Interviewer: The target is a type II toxin-antitoxin system VapC family toxin from Pseudomonas.

Target sequence: MKYLLDTHLLAWAMIDSPKLSNRARAIIMEPSNTLYFSVVSLWELAIKGRVDQVGISAAELREELLAAGYEELPIIAAHTLGVATLPPIHRDPFDRLLIATAASYMGGMTLLTHDATVAQYASTIVHV

Starting nanobody (VHH) sequence: EVQLVESGGGLVQAGGSLRLSCVASGITSIVRMFAWYRQPPGNERDWVATIMGGTTLYADSVKGRFTVSRDNAKNTLYLQMNSLEPEDTATYYCWDKKEKIWGQGTLVTVSS

Backbone model:
Amino acid sequence: MKYLLDTHLLAWAMIDSPKLSNRARAIIMEPSNTLYFSVVSLWELAIKGRVDQVGISAAELREELLAAGYEELPIIAAHTLGVATLPPIHRDPFDRLLIATAASYMGGMTLLTHDATVAQYASTIVHV
Amino acid sequence: EVQLVESGGGLVQAGGSLRLSCVASGITSIVRMFAWYRQPPGNERDWVATIMGGTTLYADSVKGRFTVSRDNAKNTLYLQMNSLEPEDTATYYCWDKKEKIWGQGTLVTVSS
């Protein structure tokens, strides 16, 4: 079971935030699951600072994620080209790139998201 | 280099308690995920519990009876096992998710 986490979930997991739902915790803490982050989330944090309760830089988030055993995904052309095929349900370019990234993986990858709007893109996206 | 050493196993009567320890040398991150597994005689390893930071998760078969905890100052994980049953007889292993390594295991035998 392969899960790509959105930026909020990554930050919340690294600080053990009460905002992280019980469903999200169960998935993250299941030992057989492989957890991924995209460098898109590091870029989002560097530009937007969207996780305002976390005093963590993009570099620190990356170090903590790697130390916790998350796998890093680079951005590749297939991810970026896939964004153009997404209907205009959600406007955030970072989330759109995460959706396209998860959809590109042949072995299956589930996007975990805190955002119900993102989950509308496919039944394989899990809202937590 | 990460090394895991379990201890605290032994023979105990049904209804009894044991506390297992896992010394996790070489680990500095408090958010690193560790798990306890057990392998009953003649069976595969089964997941028991997970700890990551201050959050714990348990298999249904052990909920309410087992408690996992962590002493960061000693780099030690604990599994407190209460109300033990013969079905809990197994070799118990500590597991580090990041490096995907196991300890050597500690045998728990629960007699009826």

Designer: All structures and binding effects here are model predictions, so experiments might show something different.

Interviewer: Numbering sequentially along each chain, the first trial is Ala35Asn/Thr50Val/Gly54Pro/Lys98Ile, spread over the binder's three CDR loops. What happens?

Designer: Predicted binding is weaker, so the starting design remains the parent. There, binder Lys98 hydrogen-bonds to the backbone of target Leu66 and lies against Ala67 and Gly69. Binder Thr50 rests on target Met29, while Ala35 and Gly54 only graze the target's Pro31 and Asp16, respectively. An isoleucine side chain cannot make lysine's hydrogen bond, but the variant has no reliable placement, and no single edit can be blamed.

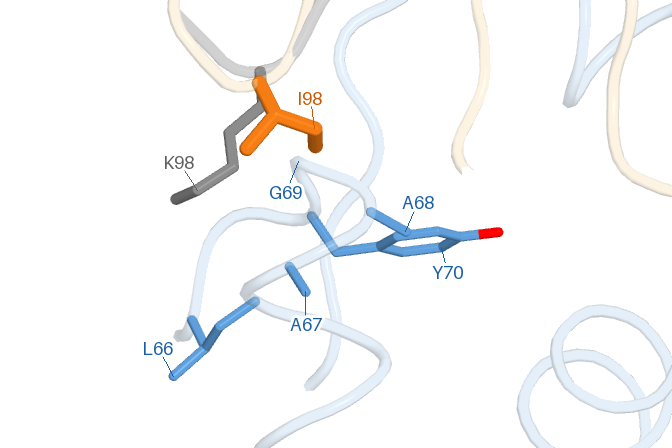
Lys98Ile is overlaid on the parent's pose near target Leu66, Ala67 and Gly69, with the old side chain gray, the new one orange and target residues blue. The close-ups each come from a single predicted structure, whose polar contacts are dashed; the description keeps to bonds found in a majority of the models.

Interviewer: What about Met52Phe, in CDR2?

Designer: It comes out behind in the prediction. The parent's flexible methionine fits against Ile28 and Met29 on a target helix. A rigid ring may be harder to accommodate in this parent, though the model cannot position the variant well enough to show that.

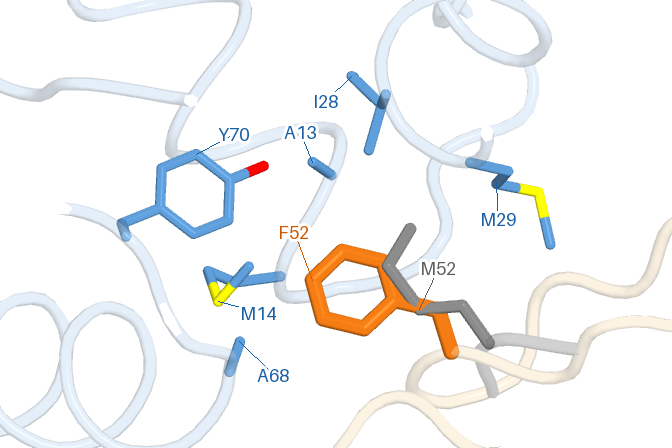
Met52Phe is shown with target Met14, Ile28, Met29 and Ala68.

Interviewer: How does Trp95Gly, in CDR3, fare?

Designer: The edit is predicted to be deleterious. Binder Trp95 leans on Pro31 in a target loop, and glycine has no side chain to replace it. Losing that contact, or the support a large ring gives the binder's own structure, could explain the result, but the new binding geometry is uncertain.

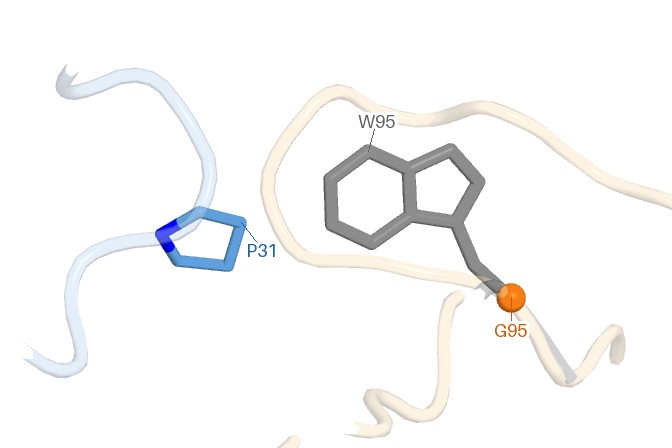
Trp95Gly is overlaid on the parent's pose beside target Pro31.

Interviewer: And Ile51Leu/Gly54Tyr, both in CDR2?

Designer: That variant is less likely to bind, by the model. In the parent, Ile51 just brushes target Met29, and Gly54 does the same to target Asp16. Tyrosine adds bulk and restricts the backbone, but without a dependable complex I cannot separate its effect from the leucine's.

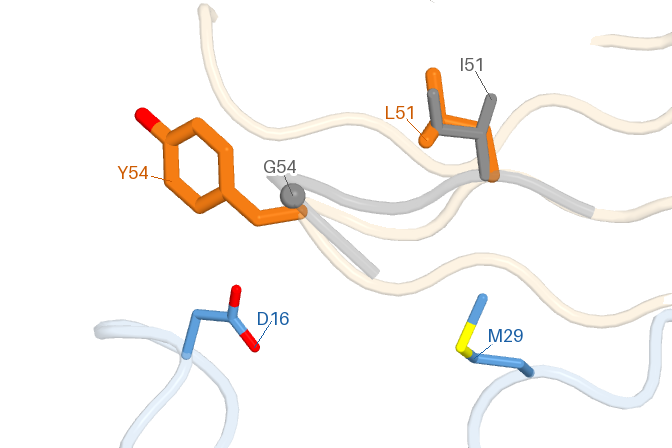
Ile51Leu/Gly54Tyr is overlaid on the parent's pose with target Asp16 and Met29.

Interviewer: What does Ile51Leu do alone?

Designer: Predicted affinity is again lower, so the tyrosine is not needed for a loss. No clear binding mode emerges, and the faint contact with target Met29 does not explain why. Moving the side chain's branch point may disturb how the binder holds CDR2.

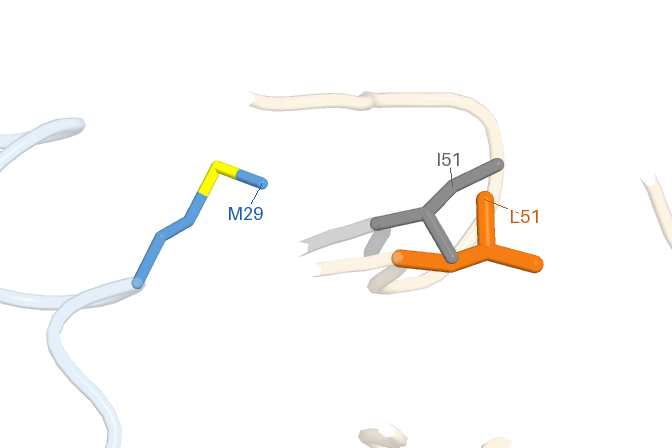
Ile51Leu is shown next to target Met29.

Interviewer: Staying in CDR2, what about Thr55Ser?

Designer: It is predicted to be beneficial, and this variant becomes the parent. Both side chains hydrogen-bond to target Asp16 and Arg25 and touch Met29, so the contacts do not explain the gain. A hydroxyl suits this spot because it can donate to aspartate and accept from arginine. Perhaps it settles more easily without threonine's methyl group.

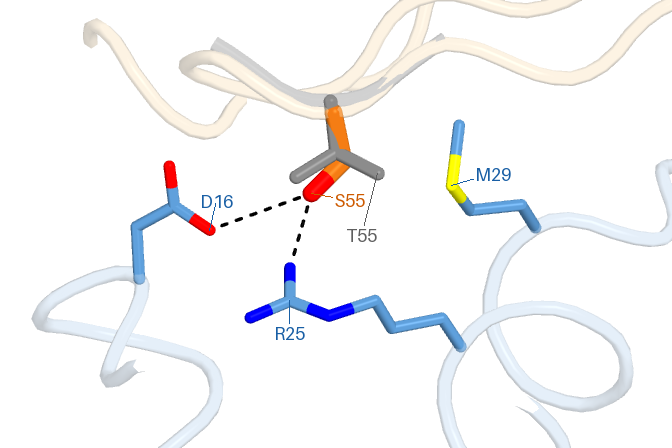
Thr55Ser is shown with target Asp16, Arg25 and Met29.

Interviewer: What comes of Met52Phe/Gly53Lys?

Designer: The pair comes out ahead in the prediction, and both edits are carried forward. Binder Phe52 keeps target Met29 and exchanges Ile28 for Met14 and Ala68, spanning a hydrophobic patch between helices. Where Gly53 hardly reached target Asp16, Lys53 forms a salt bridge with target Glu64, lies against Met14 and hydrogen-bonds to its backbone.

Elsewhere, binder Val31 shifts from target Met14 to Glu64, and binder Lys100 gains a salt bridge with target Glu71. Binder Ser29 loses a hydrogen bond to target Glu64, and binder Met33 eases off target Met29. Since Met52Phe alone was unfavorable, the lysine may drive the gain or help the ring fit. However, Gly53Lys is not tested alone, and the parent now also carries Ser55.

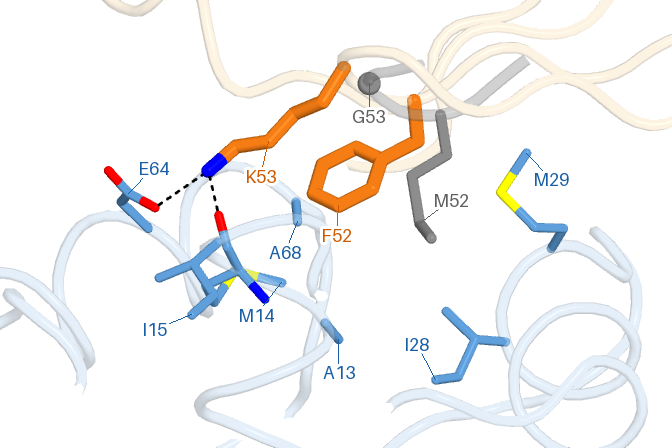
Met52Phe/Gly53Lys is shown with target Met14, Met29, Glu64 and Ala68.

Interviewer: How does Gly54Val/Ser55Met compare with that parent?

Designer: Its predicted binding is weaker. Binder Val54 now presses on target Asp16, and Met55 touches target Ala13, Asp16 and Met29, but serine's hydrogen bonds to Asp16 and Arg25 are gone. Binder Lys98 also stops packing against target Leu66. Covering a charged site with nonpolar groups is probably a poor exchange, though either edit could be responsible.

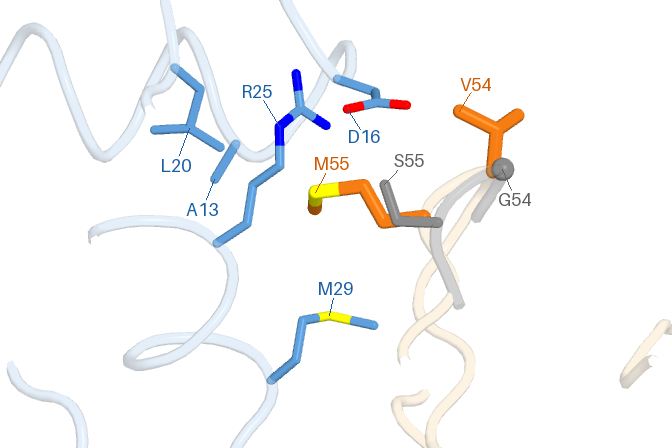
Gly54Val/Ser55Met is shown with target Ala13, Asp16, Arg25 and Met29.

Interviewer: And Phe52Leu/Gly54Glu?

Designer: Together they are predicted to be deleterious. Leucine keeps target Met29 but gives up the ring's contacts with Met14 and Ala68. Glutamate, like glycine, only skims target Asp16, yet brings a like charge into its neighborhood. Binder Lys98 loses its packing against target Leu66, and binder Lys100 its salt bridge to target Glu71. Reduced hydrophobic coverage and repulsion are both plausible causes.

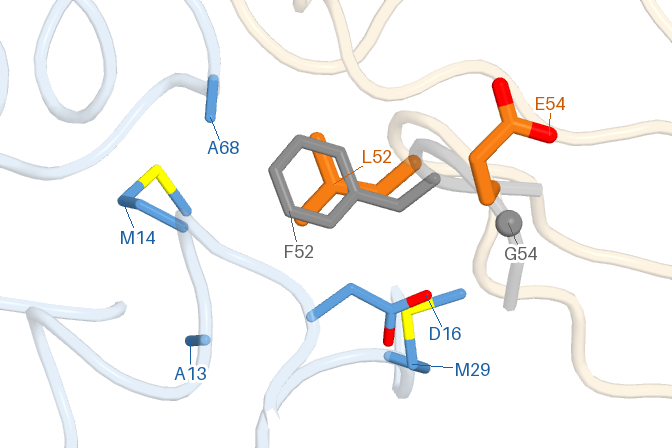
Phe52Leu/Gly54Glu is shown with target Met14, Asp16, Met29 and Ala68.

Interviewer: What is the effect of Ser55Arg?

Designer: Predicted affinity is far lower. Arginine makes a salt bridge with target Asp16 and still touches Met29, but it puts a positive charge beside target Arg25, where serine offered a hydrogen bond. Binder Met33 regains target Met29, while binder Lys98 loses its packing against target Leu66. I infer that a small hydroxyl serves both target charges, whereas arginine satisfies one and repels the other.

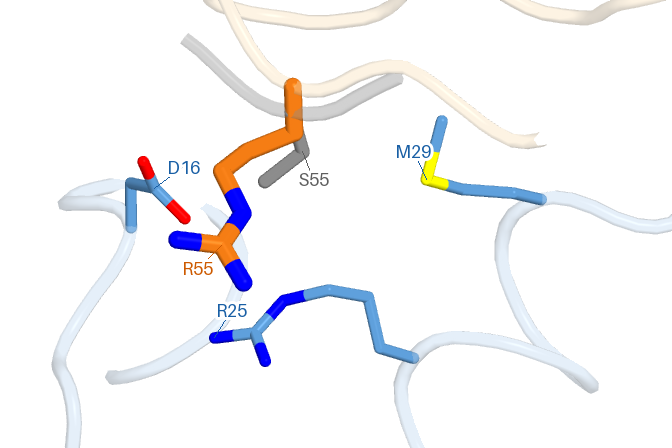
Ser55Arg is shown with target Asp16, Arg25 and Met29.

Interviewer: Over in CDR1, what about Val31His?

Designer: This variant is more likely to bind, by the model, and becomes the parent. Valine merely rests against Glu64 on a target helix. Histidine keeps that contact and adds a hydrogen bond, so the gain probably comes from giving the carboxylate a polar partner.

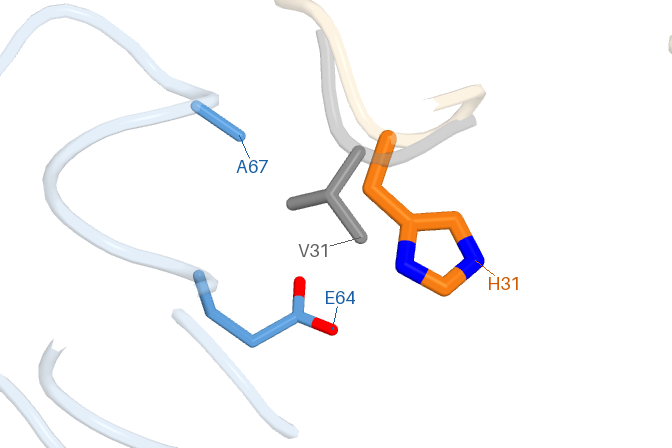
Val31His is shown with target Glu64 and Ala67.

Interviewer: How does Met33Val/Lys98His, in CDR1 and CDR3, turn out?

Designer: It comes out far behind in the prediction. The parent's Met33 has only glancing contact with target Ile28, Met29 and Ala68, while its Lys98 lies along target Leu66 and Ala67 and hydrogen-bonds to the Leu66 backbone. Both replacements have less reach, which may matter, but the variant cannot be placed reliably and neither edit is isolated.

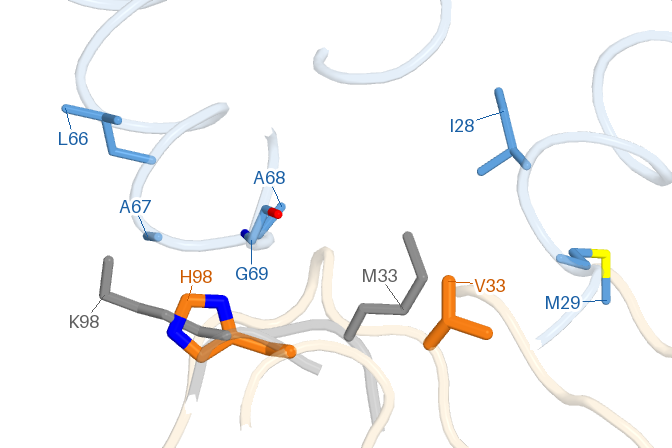
Met33Val/Lys98His is shown with target Ile28, Met29, Leu66 and Ala67.

Interviewer: And the neighboring CDR3 edit, Lys97His?

Designer: Predicted binding is much weaker. Binder Lys97 hydrogen-bonds to the backbone of target Pro31 and Asn33 and touches Leu35 on a strand. Histidine only rests on Pro31, and binder Lys98 loses its packing against target Leu66 as well. Lysine's long, flexible chain seems to deliver a donor to backbone carbonyls that the shorter ring misses.

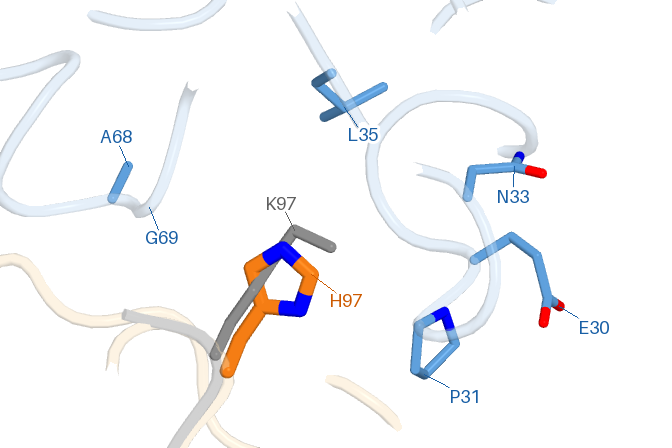
Lys97His is shown with target Pro31, Asn33 and Leu35.

Interviewer: Back in CDR2, what happens with Phe52Val/Thr56Arg?

Designer: The combination is predicted to be strongly deleterious, and it yields no trustworthy complex. Binder Phe52 covers target Met14 and Ala68, whereas Thr56 scarcely meets target Met29. Valine is probably too short for that patch, in line with the contacts leucine lost, but the added arginine could also contribute.

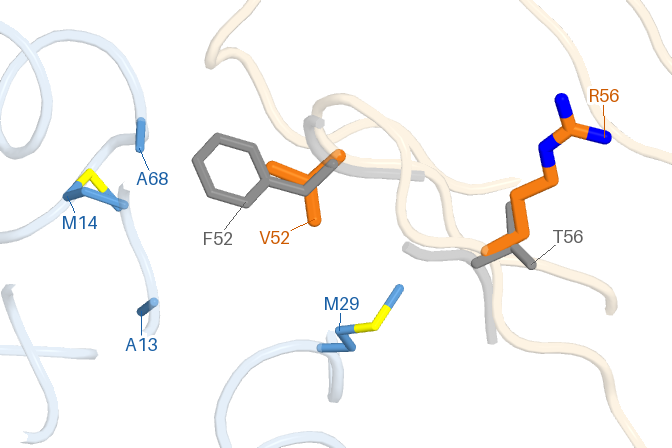
Phe52Val/Thr56Arg is shown with target Met14, Met29 and Ala68.

Interviewer: What about Phe34Leu/Thr50Pro/Gly54Ser/Glu99Asp, across all three CDRs?

Designer: Predicted affinity is higher, and all four edits join the parent. Binder Pro50 gives up threonine's hydrogen bond to the target Met29 backbone, but its nonpolar ring sits against both Met29 and Pro31. Binder Ser54 keeps the backbone hydrogen bond that Gly54 makes to target Asp16 in the outgoing parent, and adds one through its hydroxyl. Binder positions 34 and 99 have no consistent target contact before or after.

In the binder's framework, Trp47 gains packing and a hydrogen bond with target Glu30. Meanwhile, binder His31 and Trp95 lose their packing against target Glu64 and Pro31, respectively, and binder Ser55 loses its bond to Asp16. The CDR2 edits offer the most visible explanation, but none of the four can be credited individually.

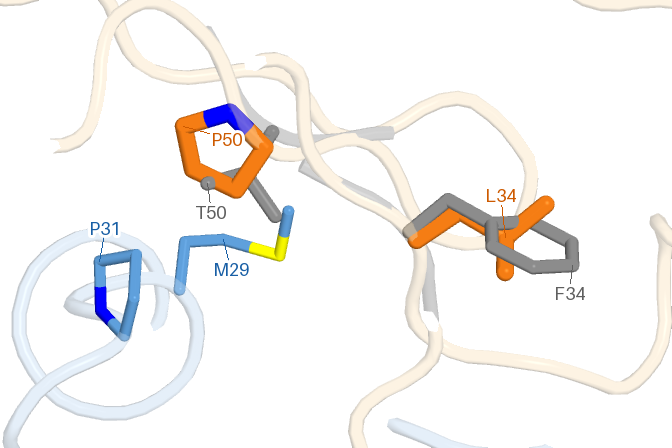
Phe34Leu/Thr50Pro is shown with target Met29 and Pro31.

Interviewer: How does Leu57Phe, in CDR2, do?

Designer: By the model, it is less likely to bind. Leucine rests on target Met29, and phenylalanine reaches target Ala26 too. Binder Ser55 recovers its hydrogen bond to target Asp16, but the backbone of binder Ser54 loses its own. The larger ring may nudge the loop out of position, costing more than the extra contact returns.

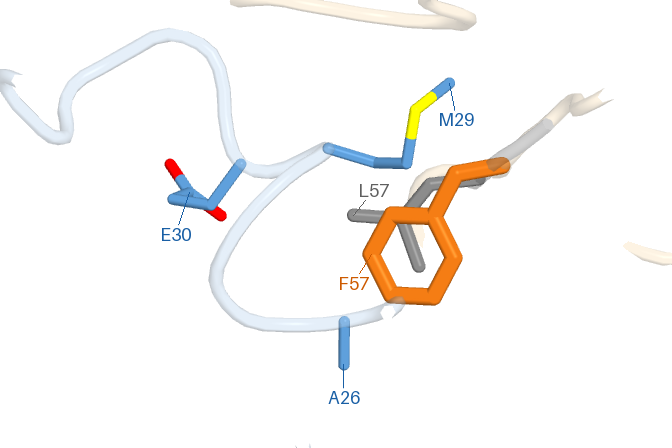
Leu57Phe is shown with target Ala26, Met29 and Glu30.

Interviewer: And Arg32Lys, in CDR1?

Designer: Predicted affinity is much lower, and the model finds no convincing arrangement. Binder Arg32 only grazes target Ala67 and lysine keeps the charge, so the contacts do not account for this. Arginine's broader hydrogen-bonding group may help shape the binder's own loops.

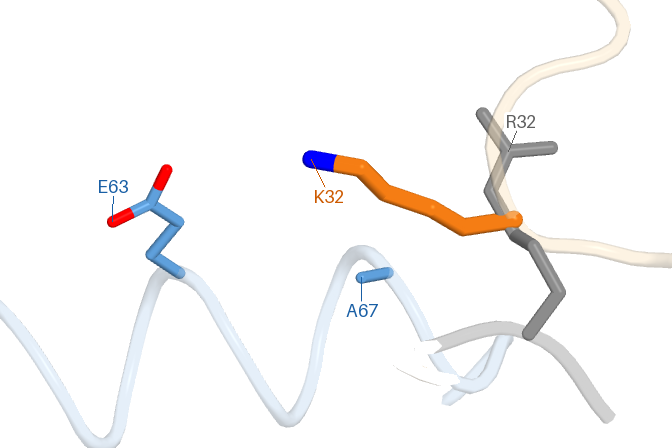
Arg32Lys is shown with target Glu63 and Ala67.

Interviewer: What does Ser54Asn/Lys97Tyr give?

Designer: It gives far weaker predicted binding. In the parent, Ser54 hydrogen-bonds to target Asp16, and Lys97 to the backbone of target Asn33. The variant's contacts are too uncertain to describe. Lys97His makes the loss of lysine a reasonable suspect, although the asparagine may share the blame.

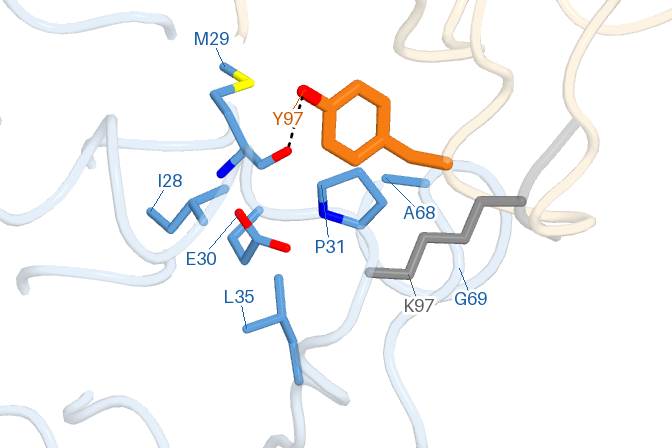
Lys97Tyr is shown with target Glu30, Pro31 and Leu35.

Interviewer: And Arg32Lys/Ser54Thr?

Designer: This pair falls far behind in the prediction, with no well-defined binding mode. Threonine keeps a hydroxyl that could in principle bond to target Asp16 as serine does. Arg32Lys alone already brings a large loss despite arginine's marginal contact with target Ala67, so the trial says little about threonine.

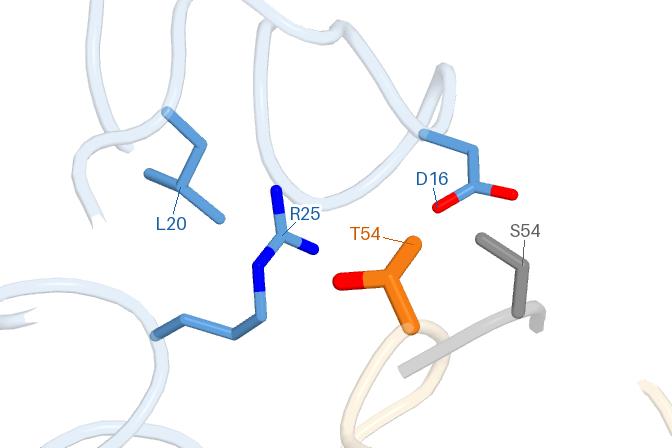
Ser54Thr is overlaid on the parent's pose with target Asp16, Leu20 and Arg25.

Interviewer: Which design is best overall?

Designer: It is the last parent, carrying Val31His/Phe34Leu/Thr50Pro/Met52Phe/Gly53Lys/Gly54Ser/Thr55Ser/Glu99Asp. Its predicted binding is far stronger than the starting design's, and its interface is modelled with confidence.

Final sequence: EVQLVESGGGLVQAGGSLRLSCVASGITSIHRMLAWYRQPPGNERDWVAPIFKSSTLYADSVKGRFTVSRDNAKNTLYLQMNSLEPEDTATYYCWDKKDKIWGQGTLVTVSS

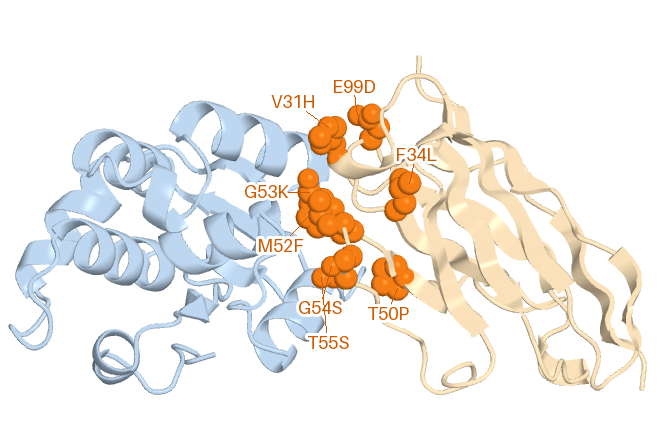
The final complex is shown with the target pale blue, the binder pale orange and the side chains that differ from the start as orange spheres.

Interviewer: So what does this target want from a binder?

Designer: The predictions favor a hydrophobic center with well-matched polar groups around it. The binder's Pro50, Phe52 and Leu57 gather around target Met29, and the aromatic ring at 52, favored in the company of Lys53, extends to target Met14 and Ala68. Binder Trp47 covers target Glu30 and Pro31.

Target Glu64 takes a hydrogen-bonding side chain at binder position 31 and a positive charge at 53. Target Asp16 and Arg25 are served by small hydroxyls at binder positions 54 and 55, though no edit at 54 is tested alone. Long lysines at binder positions 97 and 98 reach the target's Asn33 backbone and its Leu66 to Gly69 stretch, respectively.

The predictions argue against arginine at binder position 55, phenylalanine at 57 and replacing Lys97. Less directly, they discourage nonpolar side chains at 54 and 55, smaller aliphatic ones at 52 and replacing Lys98. They also favor keeping the binder's Trp95, Arg32 and Ile51. The last two hardly meet the target, yet even conservative edits there lower predicted affinity.